# Fitting a minibinder to a desulfoferrodoxin domain protein

How do you cover a surface that mixes greasy and charged groups without stranding the charges? That is the problem posed by this site on a bacterial desulfoferrodoxin ferrous iron-binding domain-containing protein. A helical stretch rich in leucine, valine and alanine adjoins strands and loops where aromatic rings sit among acids and lysines. Burying nonpolar surface usually pays, but polar groups taken out of water need new partners.

The structures and binding changes here were all computed from predicted interfaces, not measured.

Target sequence: MQKRRDFLKTSLLTSAGLVAATVSPALADDNKMDSIFAYSQNNEGRWKGKSGSHAPVITIDGNKVTVETKHGMSEAHYIVKHSLLDSKGNVLGETIFFPTDKKAISTFVVEGKYTELYALSFCNIHDLWVTKFSK

Starting binder: AVKTLIIQLLEKINYKYLKKNTKKITKKLTKYFKKNNKNIIKLKILLQKLLNKYIIFFRFFFQKFIYIKIA

Backbone model:
């Protein structure tokens, strides 16, 4: 059993198992895949009134895409990560935040062409939020 | 200060390994969704949600585990 790096080994094995366990039920039931993966300004779900502080705002200036979640940052309640996706689901950029960061704002340089962008913002309490941009 | 920066670096390194280790299964799932005309963006959003929860899970364990060992 054990033991010099058992925590890291366990974490890696748990990570692969967690991916499989999380995705497997969703693959079996397409209707549940459609119901609640991410919240948005137009679909707040159970978080009514929370889109102003949780749905990320996309600002585009040339090839710079700025993603901001207008949310406080504290140990108990903060924005964990931003992700920027294209219409093919490629991850164009990510920012991992820590509770000590002052603002949940990210700037990404997008060099390729796109017609749609999806900005994802994950709150540690209020779950994953998405904002879609279309040209 | 220094202790916090070290923990943040370890989290970023561990997250990089998670992405690398799940790359094969992610590619298989992407292929399956495309072949069966399923919504690829929903799959990718779900995978991002999983990766986000992994960060919180590890942040909790790393802070407790490393804090106890260092303090």
């Amino acid at each position: 059993m054990q033991k010099r790096r058992d925590f890291l080994k366990t974490s890696l094995l748990t990570s692969a198992g967690l991916v499989a366990a999380t995705v497997s039920p969703a693959l079996a039931d397409d209707n549940k895949m459609d119901s609640i993966f991410a919240y948005s300004q137009n679909n707040e779900g159970r978080w009514k009134g929370k889109s102003g502080s949780h749905a990320p705002v996309i600002t585009i200036d040339g090839n710079k895409v700025t993603v901001e979640t207008k949310h406080g940052m504290s140990e108990a309640h903060y924005i964990v990560k931003h992700s920027l996706l294209d219409s093919k689901g490629n991850v164009l950029g990510e920012t991992i935040f820590f509770p000590t960061d002052k603002k949940a704002i990210s700037t990404f340089v997008v060099e390729g062409k796109y017609t749609e962008l999806y900005a994802l913002s994950f709150c540690n309490i209020h779950d994953l939020w998405v904002t879609k941009f279309s040209k | 200060a220094v202790k916090t920066l070290i923990i943040q670096l370890l989290e970023k390194i561990n997250y990089k390994y998670l992405k690398k280790n799940t790359k094969k299964i992610t590619k298989k799932l992407t292929k399956y969704f495309k072949k069966n005309n399923k919504n690829i963006i929903k799959l990718k959003i779900l995978l991002q949600k999983l990766l986000n929860k992994y960060i919180i899970f590890f942040r909790f364990f790393f802070q407790k585990f490393i804090y106890i060992k260092i303090a």

The 71-residue binder met the target through two helices and their connecting loop. Each design was made from, and compared with, the best one so far, called the working design.

## 1. Lys49Tyr and Lys53Tyr

In the binder's second helix, Lys49 formed a salt bridge with the target's Asp127 and rested against its Leu128, while Lys53 grazed its Phe122. The modelled interaction stayed about the same, and neither swap was kept.

Tyr49 lay against target Phe37 and Leu128, and Tyr53 met target Phe122 and hydrogen-bonded to Asp127. These contacts may have offset the lost salt bridge.

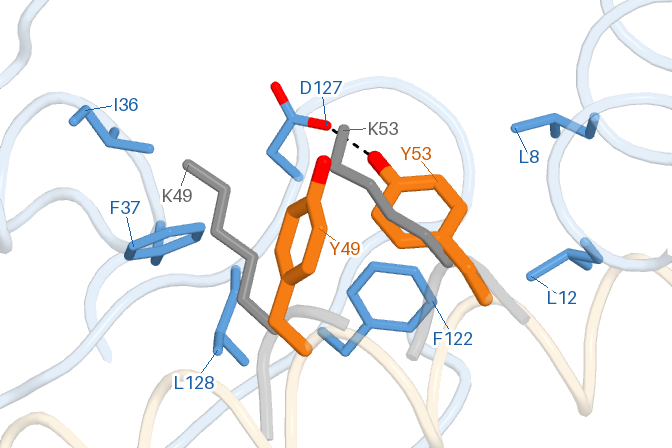
Lys49Tyr and Lys53Tyr near target Phe37, Phe122, Asp127 and Leu128, with old side chains gray, new ones orange and target residues blue. These views use one predicted model apiece and draw its polar contacts as dashes; some don't hold up in repeat predictions, and the text doesn't count them.

## 2. Tyr15Ser and Ile41Ala

Tyr15, in the first helix, hydrogen-bonded to target Lys81 and Glu94 and leaned on Ile96. Ile41, in the second, touched target Ser87 and Tyr118. The predicted effect was strongly negative.

No reliable bound arrangement emerged. Both swaps removed bulk, and serine was probably too short for tyrosine's hydrogen bonds, but either could have been responsible.

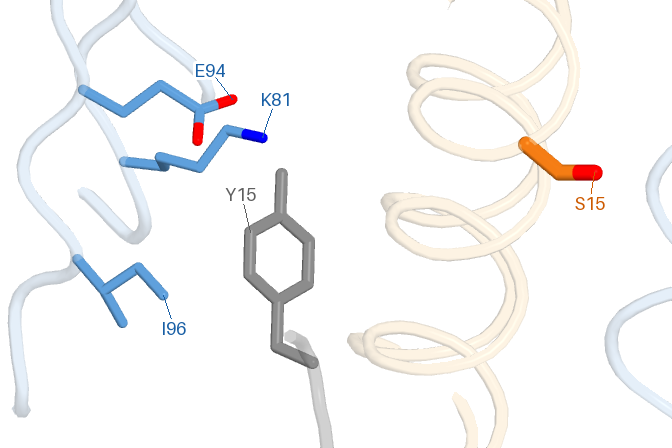
Tyr15Ser, overlaid on the earlier pose, with target Lys81, Glu94 and Ile96.

## 3. Leu51Pro and Arg59Ile

Both sites were in the second helix. Leu51 only brushed target Lys81, whereas Arg59 hydrogen-bonded to target Tyr78 and the Phe97 backbone and lay against Phe98. The pair was predicted to be severely damaging.

The binder's placement became uncertain. Proline tends to disrupt helices, and isoleucine's side chain cannot hydrogen-bond, so both were plausible causes.

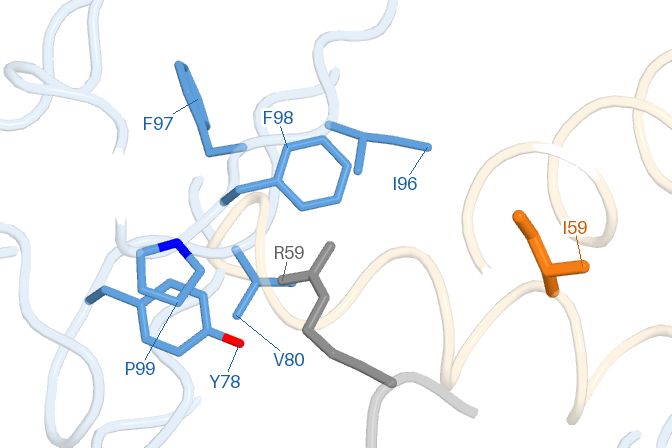
Arg59Ile, overlaid on the earlier pose, with target Tyr78, Phe97 and Phe98.

## 4. Leu29Lys and Asn52Asp

Leu29, in the first helix, sat against target Val23 and Leu27. Asn52, in the second, hydrogen-bonded to target Lys81 and touched Phe122. The modelled interaction got much weaker.

There was no trustworthy complex to inspect. Putting a charge on the target's nonpolar helix could be costly, although this design alone could not separate the swaps.

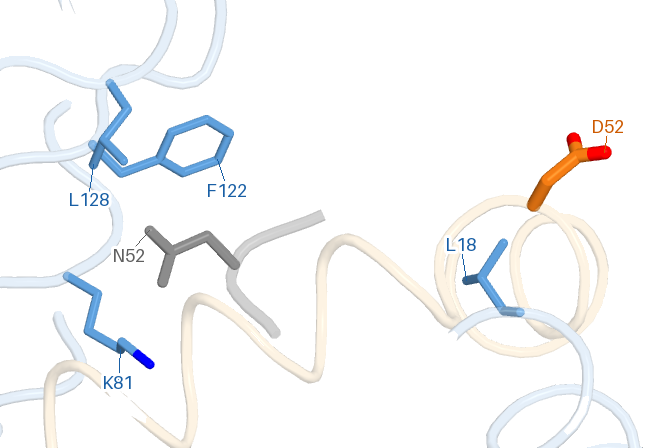
Asn52Asp, overlaid on the earlier pose, with target Lys81 and Phe122.

## 5. Leu51Arg

This swap replaced just the leucine that skimmed target Lys81. Its predicted effect was negative.

The model could not place the binder with confidence, which so marginal a contact did not explain. Leu51 may have supported the binder's own structure.

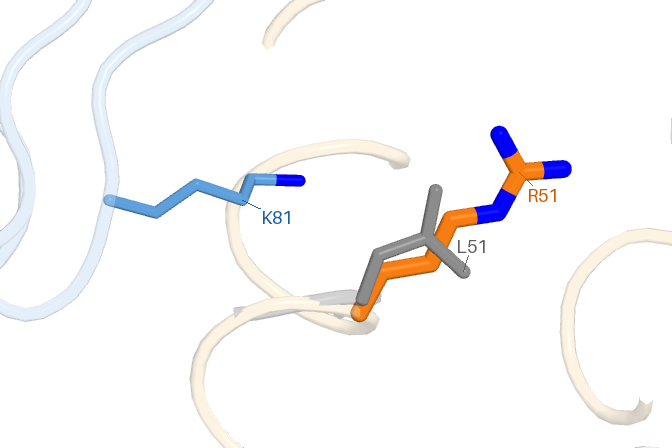
Leu51Arg beside target Lys81.

## 6. Ile56Met

Ile56, in the second helix, nestled against target Val80, Phe122 and Asn124. With methionine there, the modelled interaction got stronger, and this became the working design.

Met56 kept the same partners, so its flexible, unbranched chain perhaps fitted them better. Elsewhere, binder Glu11 reached target Phe98 and binder Lys49 gained a hydrogen bond to the target's Phe37 backbone, while binder Ile55 lost target Val80.

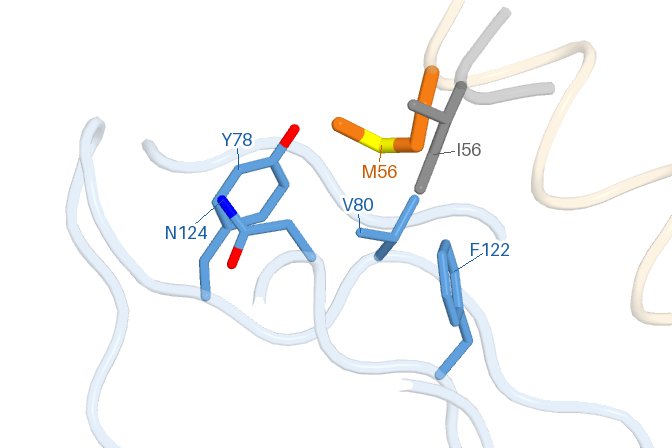
Ile56Met among target Val80, Phe122 and Asn124.

## 7. Ile40Arg and Lys49Met

Ile40, early in the second helix, lightly touched target Ser87 and Lys88. Lys49 now hydrogen-bonded to the backbone of target Ile36 and Phe37 and rested on Leu128. These swaps were predicted to be highly damaging.

Arg40 only grazed target Lys88, and Met49 kept Leu128 without the hydrogen bonds. Losing polar contact here, with nothing like design 1's Tyr53 to compensate, may have hurt. So may placing arginine near a lysine.

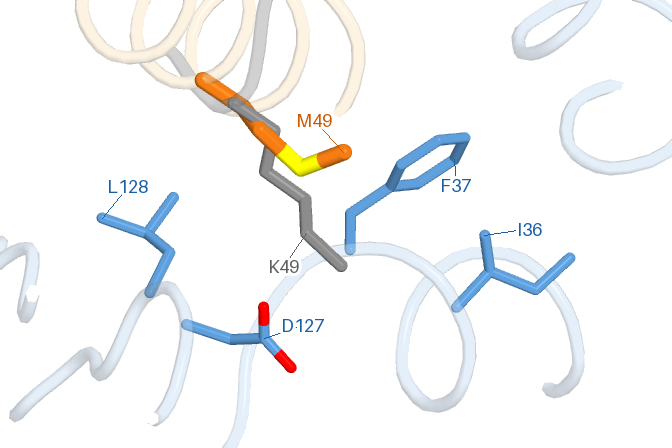
Lys49Met with target Ile36, Phe37, Asp127 and Leu128.

## 8. Met56Tyr and Arg59Ser

Met56 lay against target Val80, Phe122 and Asn124, and Arg59 engaged target Tyr78, Phe97 and Phe98. Changing both had a large negative predicted effect.

No dependable pose resulted. A rigid ring might have crowded the space that methionine fitted, and serine probably lacked arginine's reach.

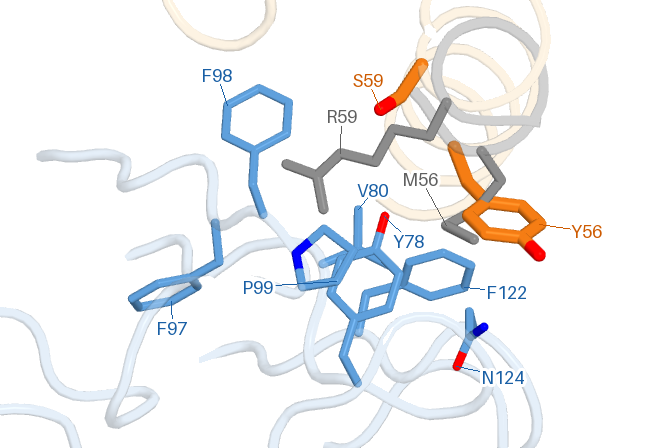
Met56Tyr and Arg59Ser near target Tyr78, Val80, Phe97, Phe98, Phe122 and Asn124.

## 9. Lys19Tyr and Ile41Asn

Lys19, in the first helix, formed a salt bridge with target Glu94, and Ile41 contacted target Ser87 and Tyr118. The modelled interaction weakened sharply.

The binding arrangement was left unresolved. Losing the charge pair, putting an amide in place of a nonpolar contact, or both could account for that.

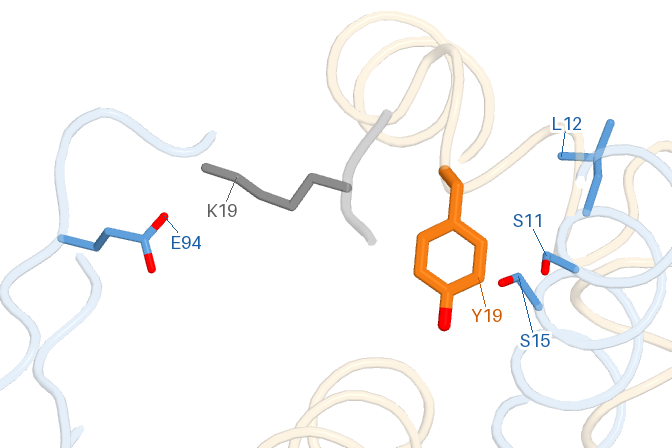
Lys19Tyr, overlaid on the earlier pose, with target Ser15 and Glu94.

## 10. Ile41Asn and Lys42Ile

The same swap at Ile41, beside target Ser87 and Tyr118, was paired with one at Lys42, which bridged to target Asp34 and touched Phe37. Again the predicted effect was strongly negative.

The model found no convincing complex. Every replacement of Ile41 had accompanied a large drop, suggesting that its nonpolar bulk mattered. It was never changed alone, however, and Ile42 could not form lysine's salt bridge.

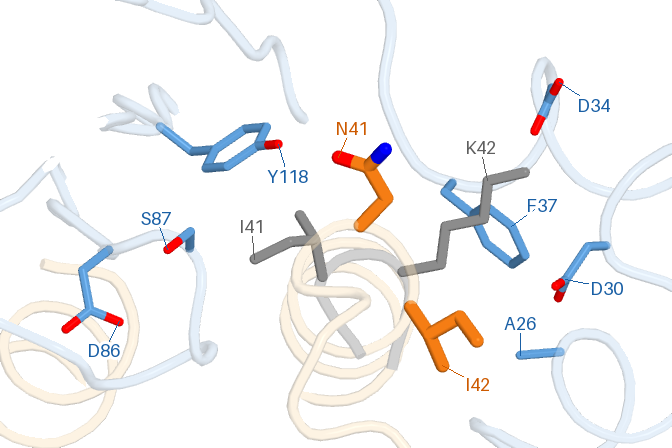
Ile41Asn and Lys42Ile, overlaid on the earlier pose, with target Asp34, Phe37, Ser87 and Tyr118.

## 11. Tyr15Arg

Tyr15, the partner of target Lys81, Glu94 and Ile96, was now changed by itself. Arginine was predicted to be very damaging.

No pose could be trusted. Arginine might have paired with target Glu94, but it would also bring positive charge toward Lys81. Like serine earlier, it lacked the ring and distant hydroxyl that seemed to suit this mixed patch.

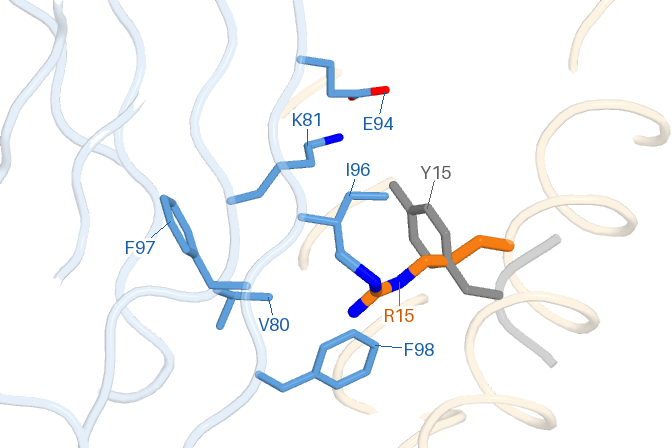
Tyr15Arg near target Lys81, Glu94 and Ile96.

## 12. Arg59Lys

This swap preserved the charge of the arginine that hydrogen-bonded to target Tyr78 and the Phe97 backbone and lay on Phe98. The modelled interaction became far weaker.

The binder had no well-defined placement, so charge alone was evidently insufficient. Arginine's flat guanidinium group can donate hydrogen bonds in several directions while lying against a ring, a combination that lysine, serine and isoleucine all lack.

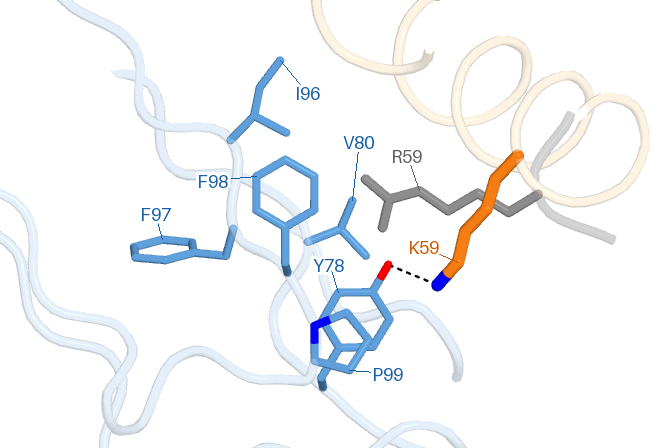
Arg59Lys near target Tyr78, Phe97 and Phe98.

## 13. Asn52Asp

Asn52 hydrogen-bonded to target Lys81 and touched Phe122. On its own, aspartate was predicted to be tolerated, with essentially no change, and the working design kept asparagine.

Asp52 formed a salt bridge with target Lys81 and retained Phe122, but binder Tyr15 lost its hydrogen bond to that lysine, possibly cancelling any gain. This pointed to Leu29Lys as the likelier problem in design 4, although that design predated Met56.

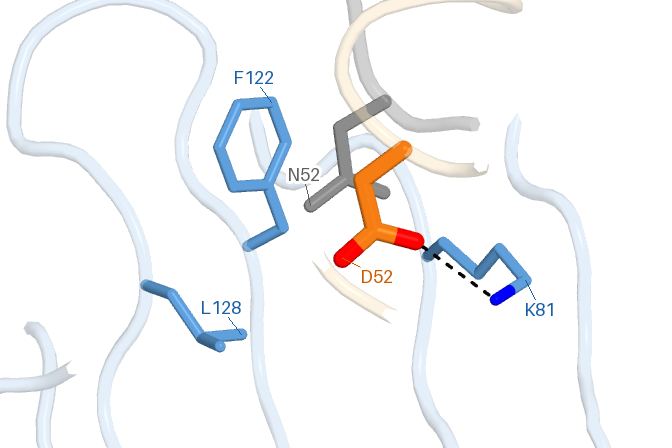
Asn52Asp with target Lys81, Phe122 and Leu128.

## 14. Phe33Met

The binder's Phe33, late in the first helix, covered target Ala26 and Leu27. The predicted effect of methionine was large and negative.

The new side chain reached only target Leu27, and binder Tyr32 lost its contact with that leucine. The broad ring may have held this end of the helix against the target in a way that a flexible chain could not.

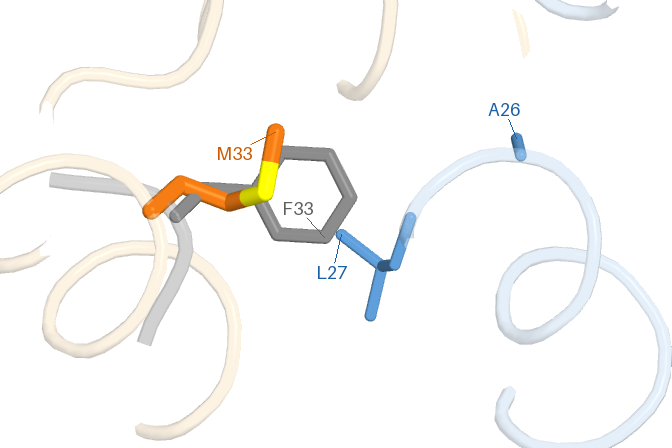
Phe33Met beside target Ala26 and Leu27.

## 15. Leu18Ile and Leu51Ile

The binder's Leu18, in the first helix, made only glancing contact with target Ser15, as Leu51 did with target Lys81. The modelled interaction got dramatically weaker.

No credible pose remained, and the contacts offered no explanation. Isoleucine branches nearer the backbone and suits helices less well than leucine, so the binder's fold may have suffered at either site.

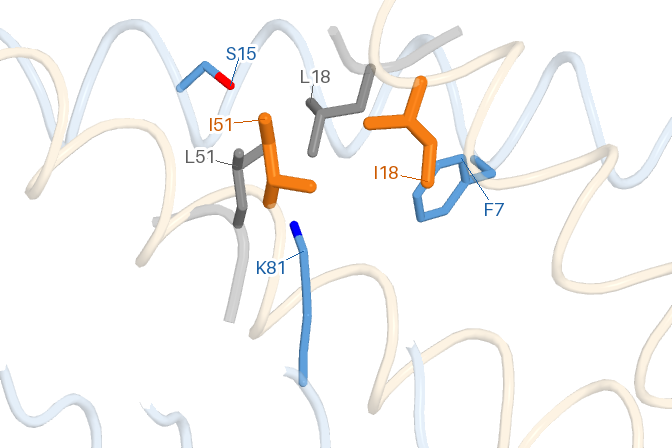
Leu18Ile and Leu51Ile with target Phe7, Ser15 and Lys81.

## 16. Lys38Pro

Lys38, in the connecting loop, was only loosely in touch with target Ala26, Leu27 and Asp30. Proline was predicted to be damaging.

Pro38 made no lasting contact with the target, and binder Thr22 and Ile25 both lost target Val19. A stiffer loop may have shifted the first helix.

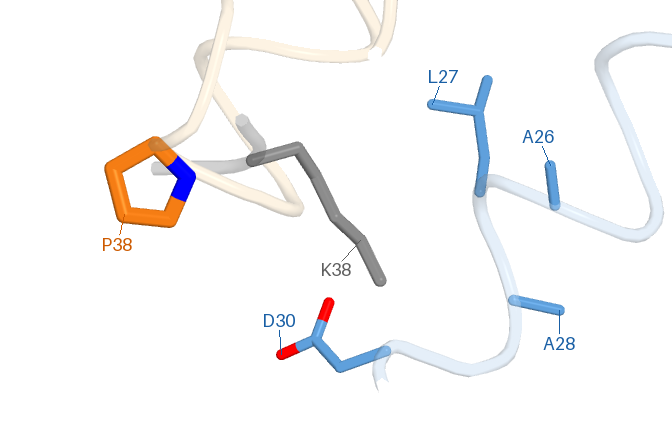
Lys38Pro near target Ala26, Leu27 and Asp30.

## 17. Lys49Arg and Leu50Phe

Lys49 hydrogen-bonded to the backbone of target Ile36 and Phe37 and touched Leu128. Its neighbour Leu50 lay against target Leu18, Val19 and Thr22. The pair was predicted to be advantageous, and both swaps entered the working design.

Arg49 kept the Phe37 backbone bond and the Leu128 contact while forming a salt bridge with target Asp127. Phe50 met the same partners as leucine, perhaps covering them more fully. Neither swap was tested alone, so the credit could not be divided.

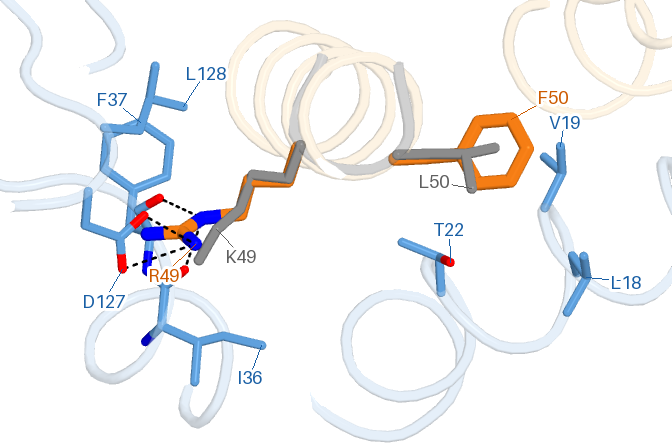
Lys49Arg and Leu50Phe with target Leu18, Val19, Thr22, Phe37, Asp127 and Leu128.

## 18. Phe58Asp

Phe58, in the second helix, had no persistent partner on the target. Aspartate there had a strongly negative predicted effect.

The complex could not be modelled with confidence, and no lost contact accounted for it. Aspartate favors helices poorly and may have disturbed the binder's own packing.

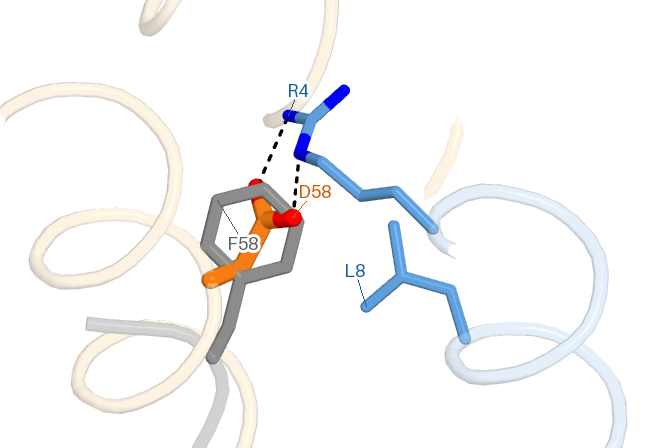
Phe58Asp with target Arg4 and Leu8.

## What this target wants from a binder

The best design overall was design 17, carrying Ile56Met, Lys49Arg and Leu50Phe. Its modelled interaction was far stronger than the starting binder's, and its interface was predicted with confidence.

Final binder: AVKTLIIQLLEKINYKYLKKNTKKITKKLTKYFKKNNKNIIKLKILLQRFLNKYIMFFRFFFQKFIYIKIA

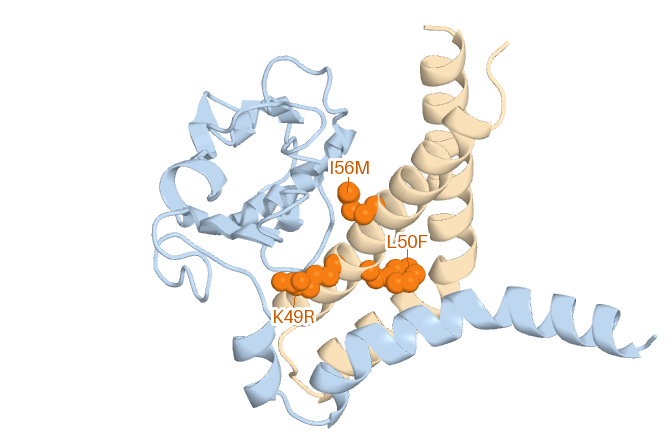
The whole final complex, with the target pale blue, the binder pale orange and side chains that differ from the start as orange spheres.

On the target's strands and loops, the predictions favored binder Tyr15 against Lys81, Glu94 and Ile96, and binder Arg59 against Tyr78, Phe97 and Phe98. Flexible, nonpolar Met56 suited the target's Val80 and Phe122, while position 52 accepted asparagine or aspartate beside its Lys81.

Along the target's helix, they favored large nonpolar side chains, most clearly binder Phe33. Paired swaps gave less certain support to binder Leu29 and Phe50. The same caution applied elsewhere to nonpolar Ile41, to Arg49 reaching target Asp127, and to Lys19 and Lys42 pairing with target Glu94 and Asp34.

The predictions argued against proline at loop position 38, and against assuming that similar side chains are interchangeable, as with lysine for Arg59 or methionine for Phe33. They also favored leaving binder Leu51 and Phe58 alone, even though these residues had little or no contact with the target.